Client: What surface does the binder cover on the ribosomal silencing factor RsfS from Bacillota?

The target's sequence is: MDPNVLKDEIVKILENKNGGDISVIDLANKSGIADFFVIATGKNPSHVKALAEAIEDKLAELNIDLIRSEGKNDARWIVLDYSYVIVHIFNAETRDFYCLETLWKER

The starting minibinder, 71 residues long, is: MTIDELEKALEEKKLSDTQFLGLVMIFAKDADEEEKKLIKKIKKAIRKNKKKDVRKLFREFIKLKKKKENQ

Predicted complex (target, then binder):
């Protein structure tokens, strides 16, 4: 699937499930291995997990393989690796601490 | 976050390999070809679940980045 179409599908799912502060970082030509980060905030551990699950369920229906997921146990920072698109779902505290999009911009 | 703070995060072992790769990719925002090659090796090692190799490669990235910042 086209990385742009995949990124847009993931954003739609996050919006539908009320993901907070949805942000996309375009990594193309700068990182060399992924095209996009998609970043969202969940309100609590259950919401963080629900956001990740909604993505996994929908993309599985579309036959899009999840390569790797990490961080589900404590739900502070769940990462979903879809190859050219990497999804990061944080609680608010952890997102503020790492601030991936702000750090990217400050370079 | 500075490169020294990234190194501290690596040594604290609180992040998974894929989480830490996310930080590495941010620090590689204007990566040259050497840095891009190393990041590709890290991604492959993570997918093969070779945790010892992954940590070694993360340290190589930090060392390389520090060297280039001192130029």

Consultant: It covers a face of strands and the helical stretch beside it. The target offers hydrophobic side chains there, including Ile33, Phe37, Trp77, Tyr98, Leu103 and Trp104, along with the charged Arg68, Glu70, Asp81 and Arg107. All the structures and outcomes we discuss are computed, and none is measured.

Client: The first trial is Gly22Asp + Ile26Gly, both in the binder's second helix. Gly22 grazes the target's Phe37 and His88, while Ile26 rests against Phe37, Leu100, Leu103 and Trp104. Would you keep it or drop it?

Consultant: Drop it; predicted binding suffers badly, and no reliable bound arrangement emerges. Removing a hydrophobic anchor and putting a charge near an aromatic ring could each be responsible.

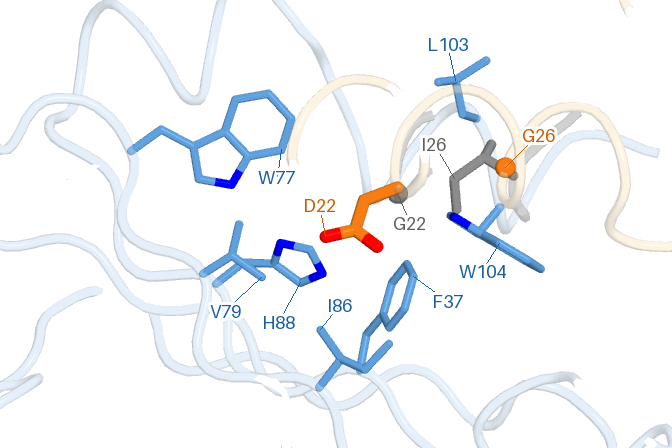
Gly22Asp + Ile26Gly near the target's Phe37, His88, Leu103 and Trp104, with old side chains gray, new ones orange and target residues blue. Here and below, any dashes link polar atoms that lie close in one sampled model; the text follows the consensus of the predictions, so the two can differ.

Client: In Thr18Trp + Gln19Lys, the threonine hydrogen-bonds to the target's Glu70 and touches Val79. The glutamine bonds to the backbone of Trp77 and packs against Trp77 and Val79. What happens to affinity?

Consultant: Predicted affinity holds steady, so the starting design remains the current lead. The binder shifts: its Trp18 lies against the target's Glu70 and Ile86 without the hydrogen bonds, while Lys19 preserves the glutamine's contacts. New packing may offset the lost bonds.

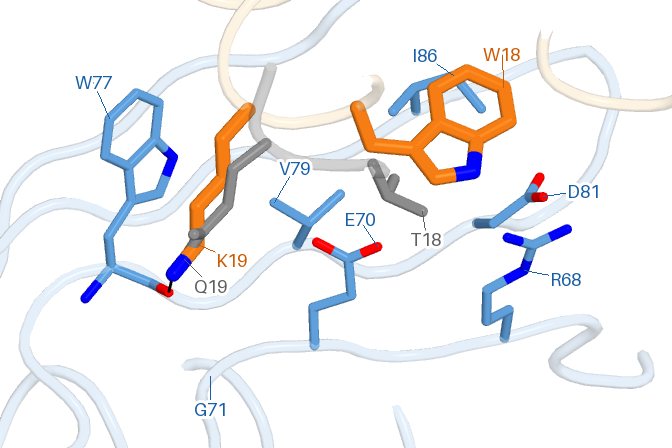
Thr18Trp + Gln19Lys with the target's Glu70, Trp77, Val79 and Ile86.

Client: Does Leu23Met + Met25Arg strengthen or weaken binding? Leu23 sits on the target's Trp77 and Tyr98, and Met25 on Ile33, Ala34 and Phe37.

Consultant: It is predicted to weaken it. Met23 keeps both aromatic partners. Arg25 touches the target's Leu27 and Phe37 and forms a salt bridge with Asp35, but the binder's hydrogen bonds to Glu70 disappear. Either change could account for the loss.

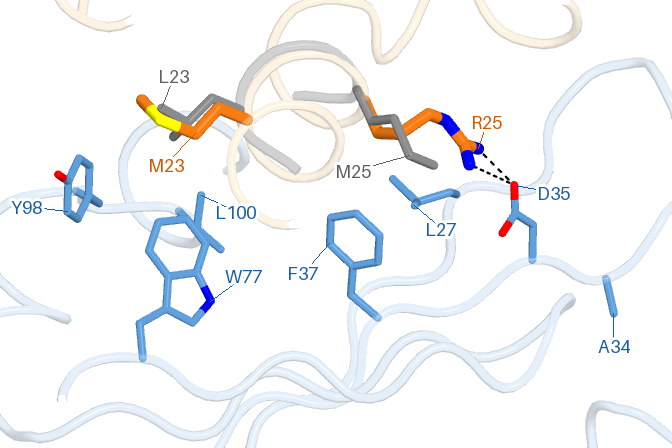
Leu23Met + Met25Arg with the target's Leu27, Asp35, Phe37, Trp77 and Tyr98.

Client: Next is Gly22Phe + Ala28Leu. The glycine only brushes the target's Phe37 and His88, as the alanine does Lys30 and Ser31. How does it compare with the current lead?

Consultant: It falls short in predicted binding. Phe22 reaches the target's Phe37, Val79, Ile86 and His88, and the backbone of Leu28 bonds to Arg107. Yet the binder's Ser16 and Thr18 each lose a hydrogen bond to Glu70, so the added bulk may disturb the helix's seating.

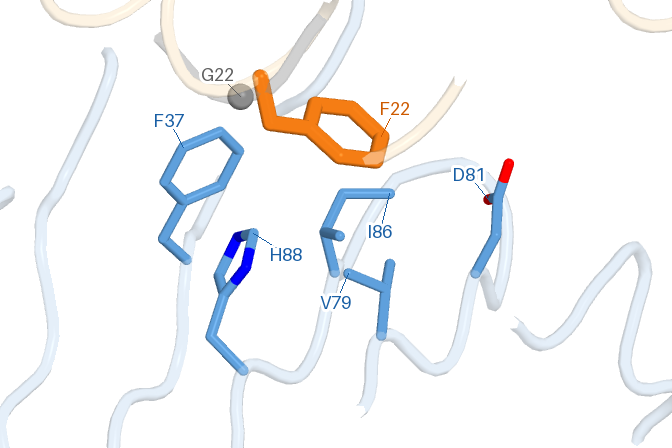
Gly22Phe with the target's Phe37, Val79, Ile86 and His88.

Client: Gln19Met + Leu23Met replaces two residues lying on the target's Trp77, including the glutamine that bonds to its backbone. Keep or drop?

Consultant: Drop it; modelled binding suffers. Met19 still packs against Trp77 and Val79 but cannot make that hydrogen bond, and Met23 adds a contact with the target's Leu100. The missing bond is a plausible cost, though the two changes are not separated.

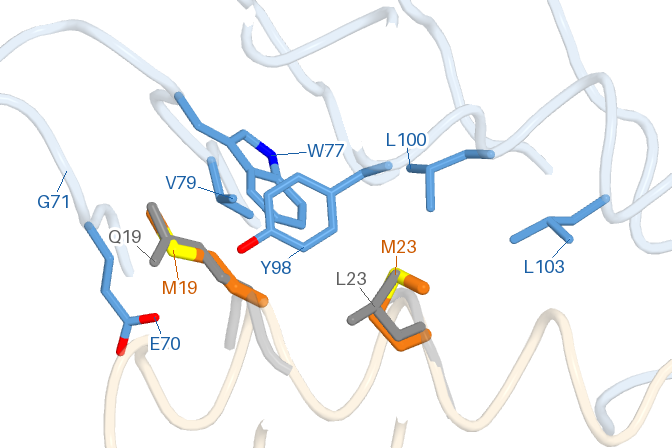
Gln19Met + Leu23Met with the target's Trp77, Val79, Tyr98 and Leu100.

Client: What does Thr18Ser + Leu38Ser do to affinity? Thr18 bonds to the target's Glu70 and touches Val79; Leu38, in the third helix, has no lasting target contact.

Consultant: Predicted affinity rises, and this becomes the current lead. Ser18 retains a hydroxyl and the same contacts, while Ser38 stays clear of the target. The contacts explain neither the gain nor which change supplies it.

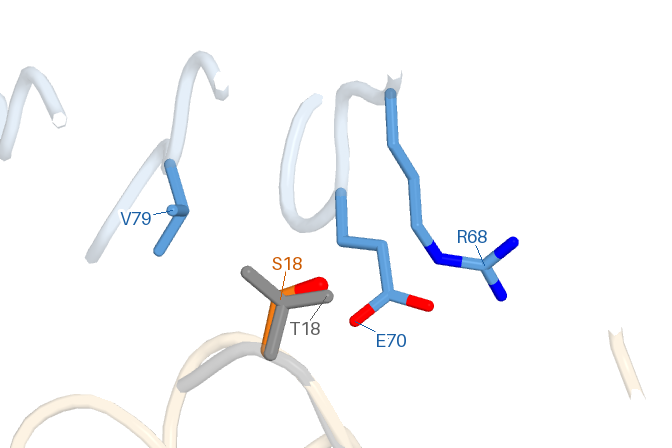
Thr18Ser with the target's Arg68, Glu70 and Val79.

Client: Ala9Leu changes a first-helix residue that makes no consistent contact with the target. Stronger or weaker?

Consultant: Stronger, by prediction, so it joins the current lead. Leu9 reaches the target's Tyr98, which the binder's Leu15 and Leu23 also touch. The longer side chain probably extends a hydrophobic cluster around that ring.

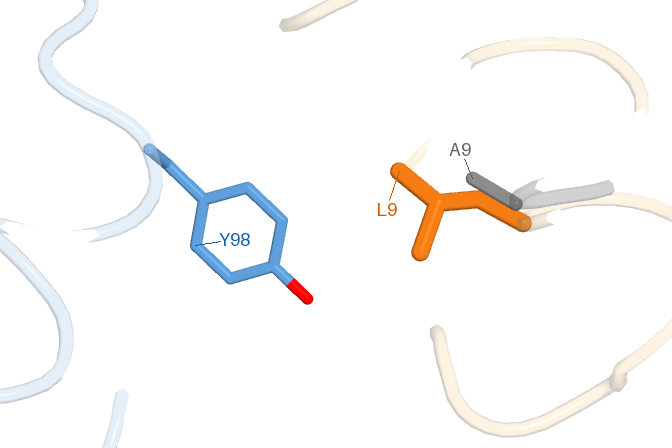
Ala9Leu beside the target's Tyr98.

Client: Lys36Arg + Lys43Tyr is in the third helix. Lys36 skims the target's loop from Asn29 to Gly32, and Lys43 leans on Ile33. Does it match, exceed or trail the current lead?

Consultant: It exceeds it in predicted binding, and both changes go forward. Arg36 packs against the target's Lys30. Tyr43 keeps Ile33 and adds packing and a hydrogen bond with Asp81; a ring tipped with a hydroxyl suits such mixed surroundings. The binder's Asp30 also pairs with Arg107. Neither change can take the credit alone.

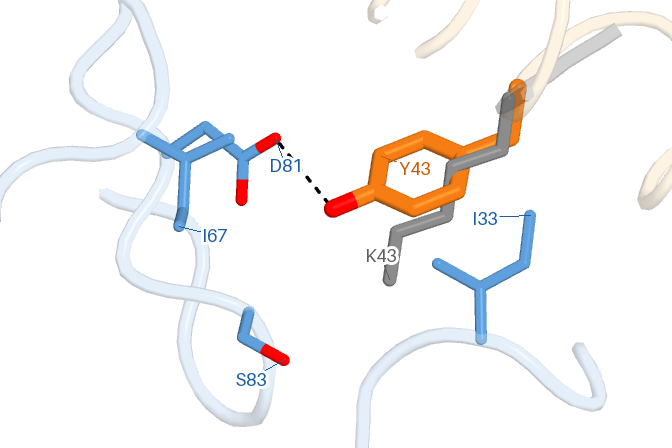
Lys43Tyr with the target's Ile33, Ile67, Asp81 and Ser83.

Client: Asn49Asp alters a binder loop residue that hydrogen-bonds to the target's Arg68. Would you keep it?

Consultant: Either way; predicted binding doesn't shift, and the current lead keeps asparagine. Asp49 makes a salt bridge with Arg68, but the cost of stripping water from the charges may cancel the benefit.

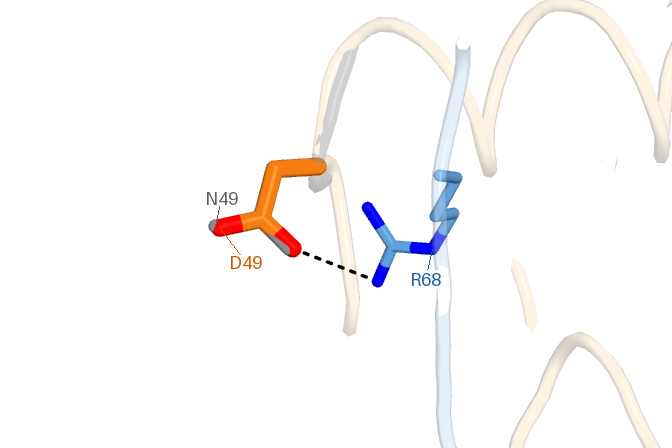
Asn49Asp beside the target's Arg68.

Client: In Ile26Gly + Ile46Val, Ile26 now contacts the target's Leu100, Leu103 and Trp104. Ile46 packs against Arg68 and bonds to it through the backbone. Where does affinity go?

Consultant: Predicted affinity falls steeply. Val46 preserves both interactions, whereas Gly26 scarcely reaches Leu103 and Trp104. That points to position 26 as the likelier cause: glycine leaves the hydrophobic patch unfilled and tends to destabilize helices.

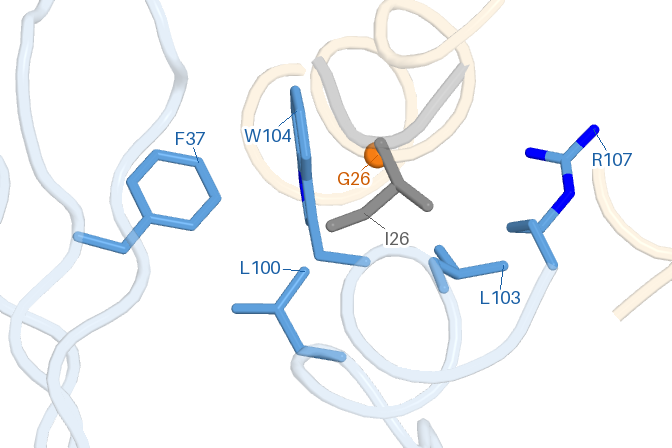
Ile26Gly with the target's Phe37, Leu100, Leu103, Trp104 and Arg107.

Client: Phe27Leu + Ile46Val changes the phenylalanine now lying against the target's Arg107 and the isoleucine on Arg68. Does it strengthen or weaken binding?

Consultant: It is predicted to weaken it. Val46 again holds its contacts, but Leu27 has no stable partner on the target. I suspect the missing ring, since an aromatic face can interact favorably with arginine's positive charge.

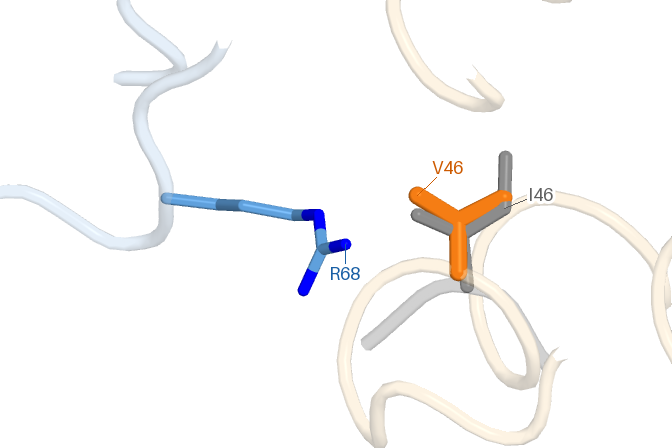
Ile46Val beside the target's Arg68.

Client: Val24Ala + Glu35Ile involves two helical residues without steady target contacts. How does it stand against the current lead?

Consultant: It retains about the same predicted binding and is not adopted. Neither replacement engages the target. Elsewhere, the binder's Glu69 takes over from Asp30 in pairing with the target's Arg107, apparently an even exchange.

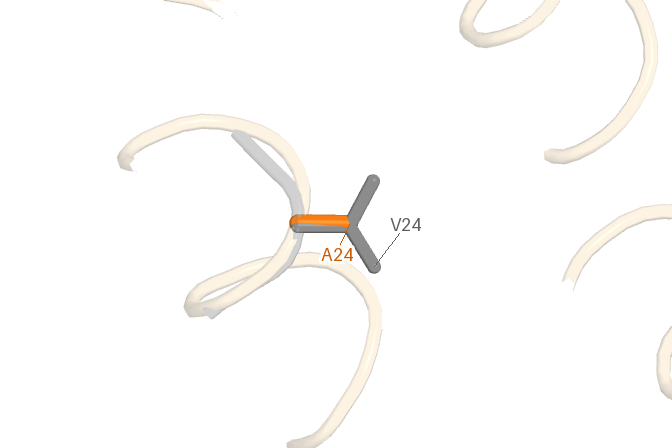
Val24Ala, with no target residue close enough to be drawn.

Client: Met25Leu replaces a side chain now touching the target's Ile33, Phe37 and Ile86. Keep or drop?

Consultant: Either way; computed binding is about level, so methionine stays. Leu25 holds on to Ile33 and Phe37 and trades Ile86 for Ser31. A similarly sized hydrophobic residue seems to serve equally well.

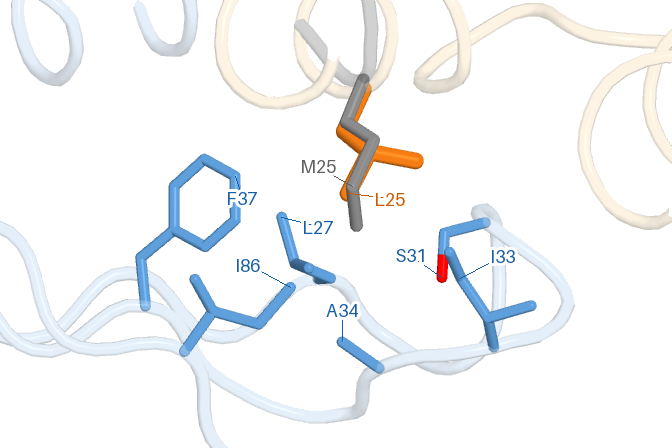
Met25Leu with the target's Ser31, Ile33, Phe37 and Ile86.

Client: What happens to affinity with Phe27Leu alone, at the contact with the target's Arg107?

Consultant: Predicted affinity falls. Leu27 again fails to engage Arg107, and the binder's Ala28 loses the target's Ser31. This change is therefore costly even without Ile46Val, which supports a role for the ring.

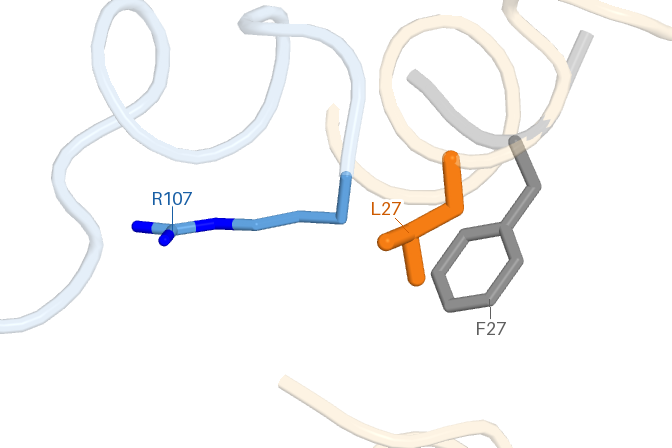
Phe27Leu beside the target's Arg107.

Client: Lys14Glu reverses the charge of a binder loop residue with no persistent target contact. Stronger or weaker?

Consultant: Neither; predicted binding stays about the same, and lysine remains. Glu14 finds no partner on the target either, which probably explains why its charge matters so little.

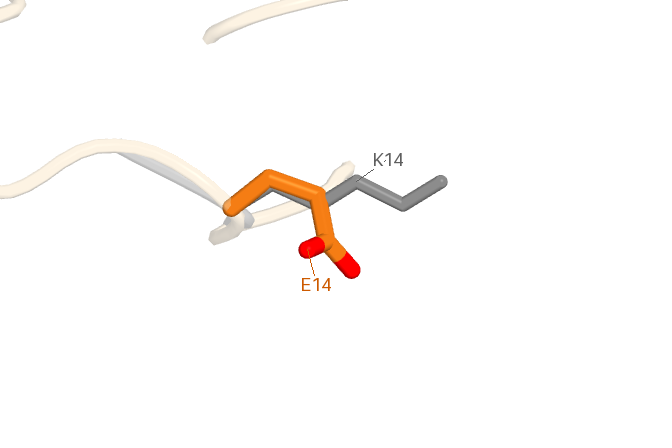
Lys14Glu, with no target residue near enough to be shown.

Client: In Leu9Lys + Asn49Asp, the leucine rests on the target's Tyr98 and the asparagine bonds to Arg68. Does it match, exceed or trail the current lead?

Consultant: It trails in predicted binding. Lys9 still touches Tyr98, and Asp49 forms its salt bridge. Since Asn49Asp alone makes little difference, the lysine is the likely cause. Contact with Tyr98 appears to pay best when the side chain is fully hydrophobic.

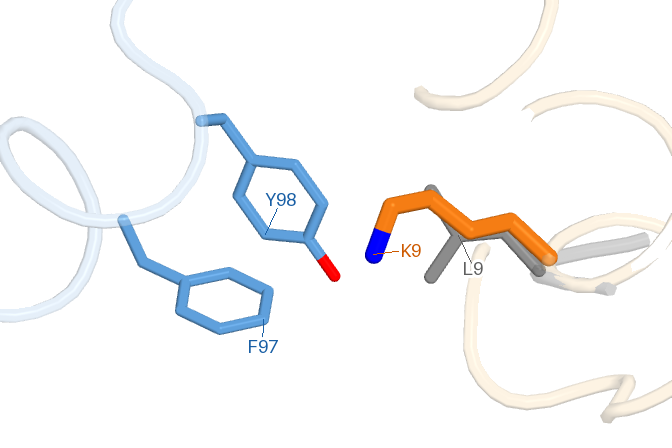
Leu9Lys with the target's Phe97 and Tyr98.

Client: Would you keep Leu23Met by itself? The leucine lies against the target's Trp77 and Tyr98.

Consultant: Drop it; predicted binding suffers. Met23 touches the same rings, so the contacts offer no explanation, though branched leucine may fit better than flexible methionine. This also means the earlier losses with Met25Arg and Gln19Met cannot be pinned on those changes.

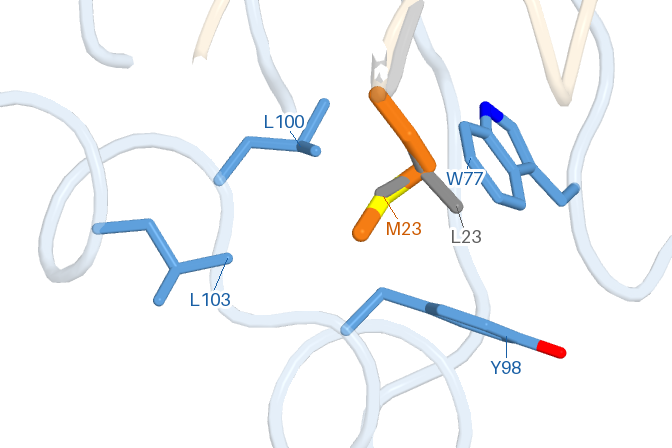
Leu23Met with the target's Trp77, Tyr98, Leu100 and Leu103.

Client: In Phe27His + Glu69Gln, the phenylalanine packs against the target's Arg107, which the glutamate in the fourth helix only grazes. What happens to affinity?

Consultant: Predicted affinity falls, so the current lead stands. Neither new residue keeps a target contact, and the binder's Asp30 loses its salt bridge with Arg107. Histidine's smaller, more polar ring may be a poor substitute, though removing the negative charge could contribute.

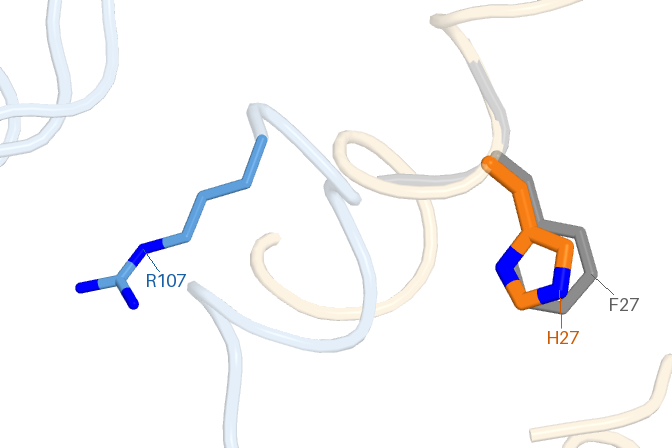
Phe27His beside the target's Arg107.

Client: Which design is best overall?

Consultant: The one carrying Ala9Leu + Thr18Ser + Lys36Arg + Leu38Ser + Lys43Tyr. Its predicted binding is far better than the starting design's, and its interface is modelled with confidence.

Its sequence is: MTIDELEKLLEEKKLSDSQFLGLVMIFAKDADEEERKSIKKIYKAIRKNKKKDVRKLFREFIKLKKKKENQ

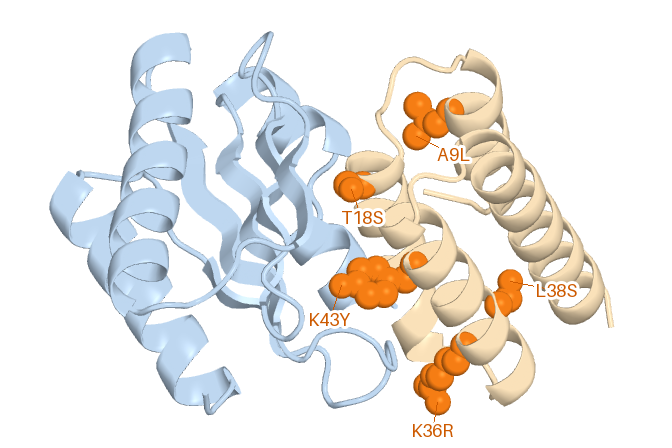
The whole final complex, with the target pale blue, the binder pale orange and the side chains that differ from the start as orange spheres.

Client: What does this target want from a binder?

Consultant: The predictions favor well-fitted hydrophobic side chains: the binder's Ile26 against the target's Leu100, Leu103 and Trp104, Leu23 against Trp77 and Tyr98, and Leu9 on Tyr98. Position 25 takes methionine or leucine over Ile33 and Phe37, while position 27 prefers phenylalanine against Arg107.

Around that core, the best design has polar contacts from Ser16 and Ser18 to the target's Glu70, Gln19 to the backbone of Trp77, Tyr43 to Asp81, Asn49 to Arg68 and Asp30 to Arg107. Their individual worth is less certain, as Ser18 and Tyr43 each arrive with a second change.

The predictions argue against methionine at binder position 23 and leucine at 27. On the evidence of paired changes, they also disfavor glycine at 26, lysine at 9, histidine at 27, and aspartate or phenylalanine in place of Gly22. An extra contact or salt bridge does not by itself ensure better predicted binding.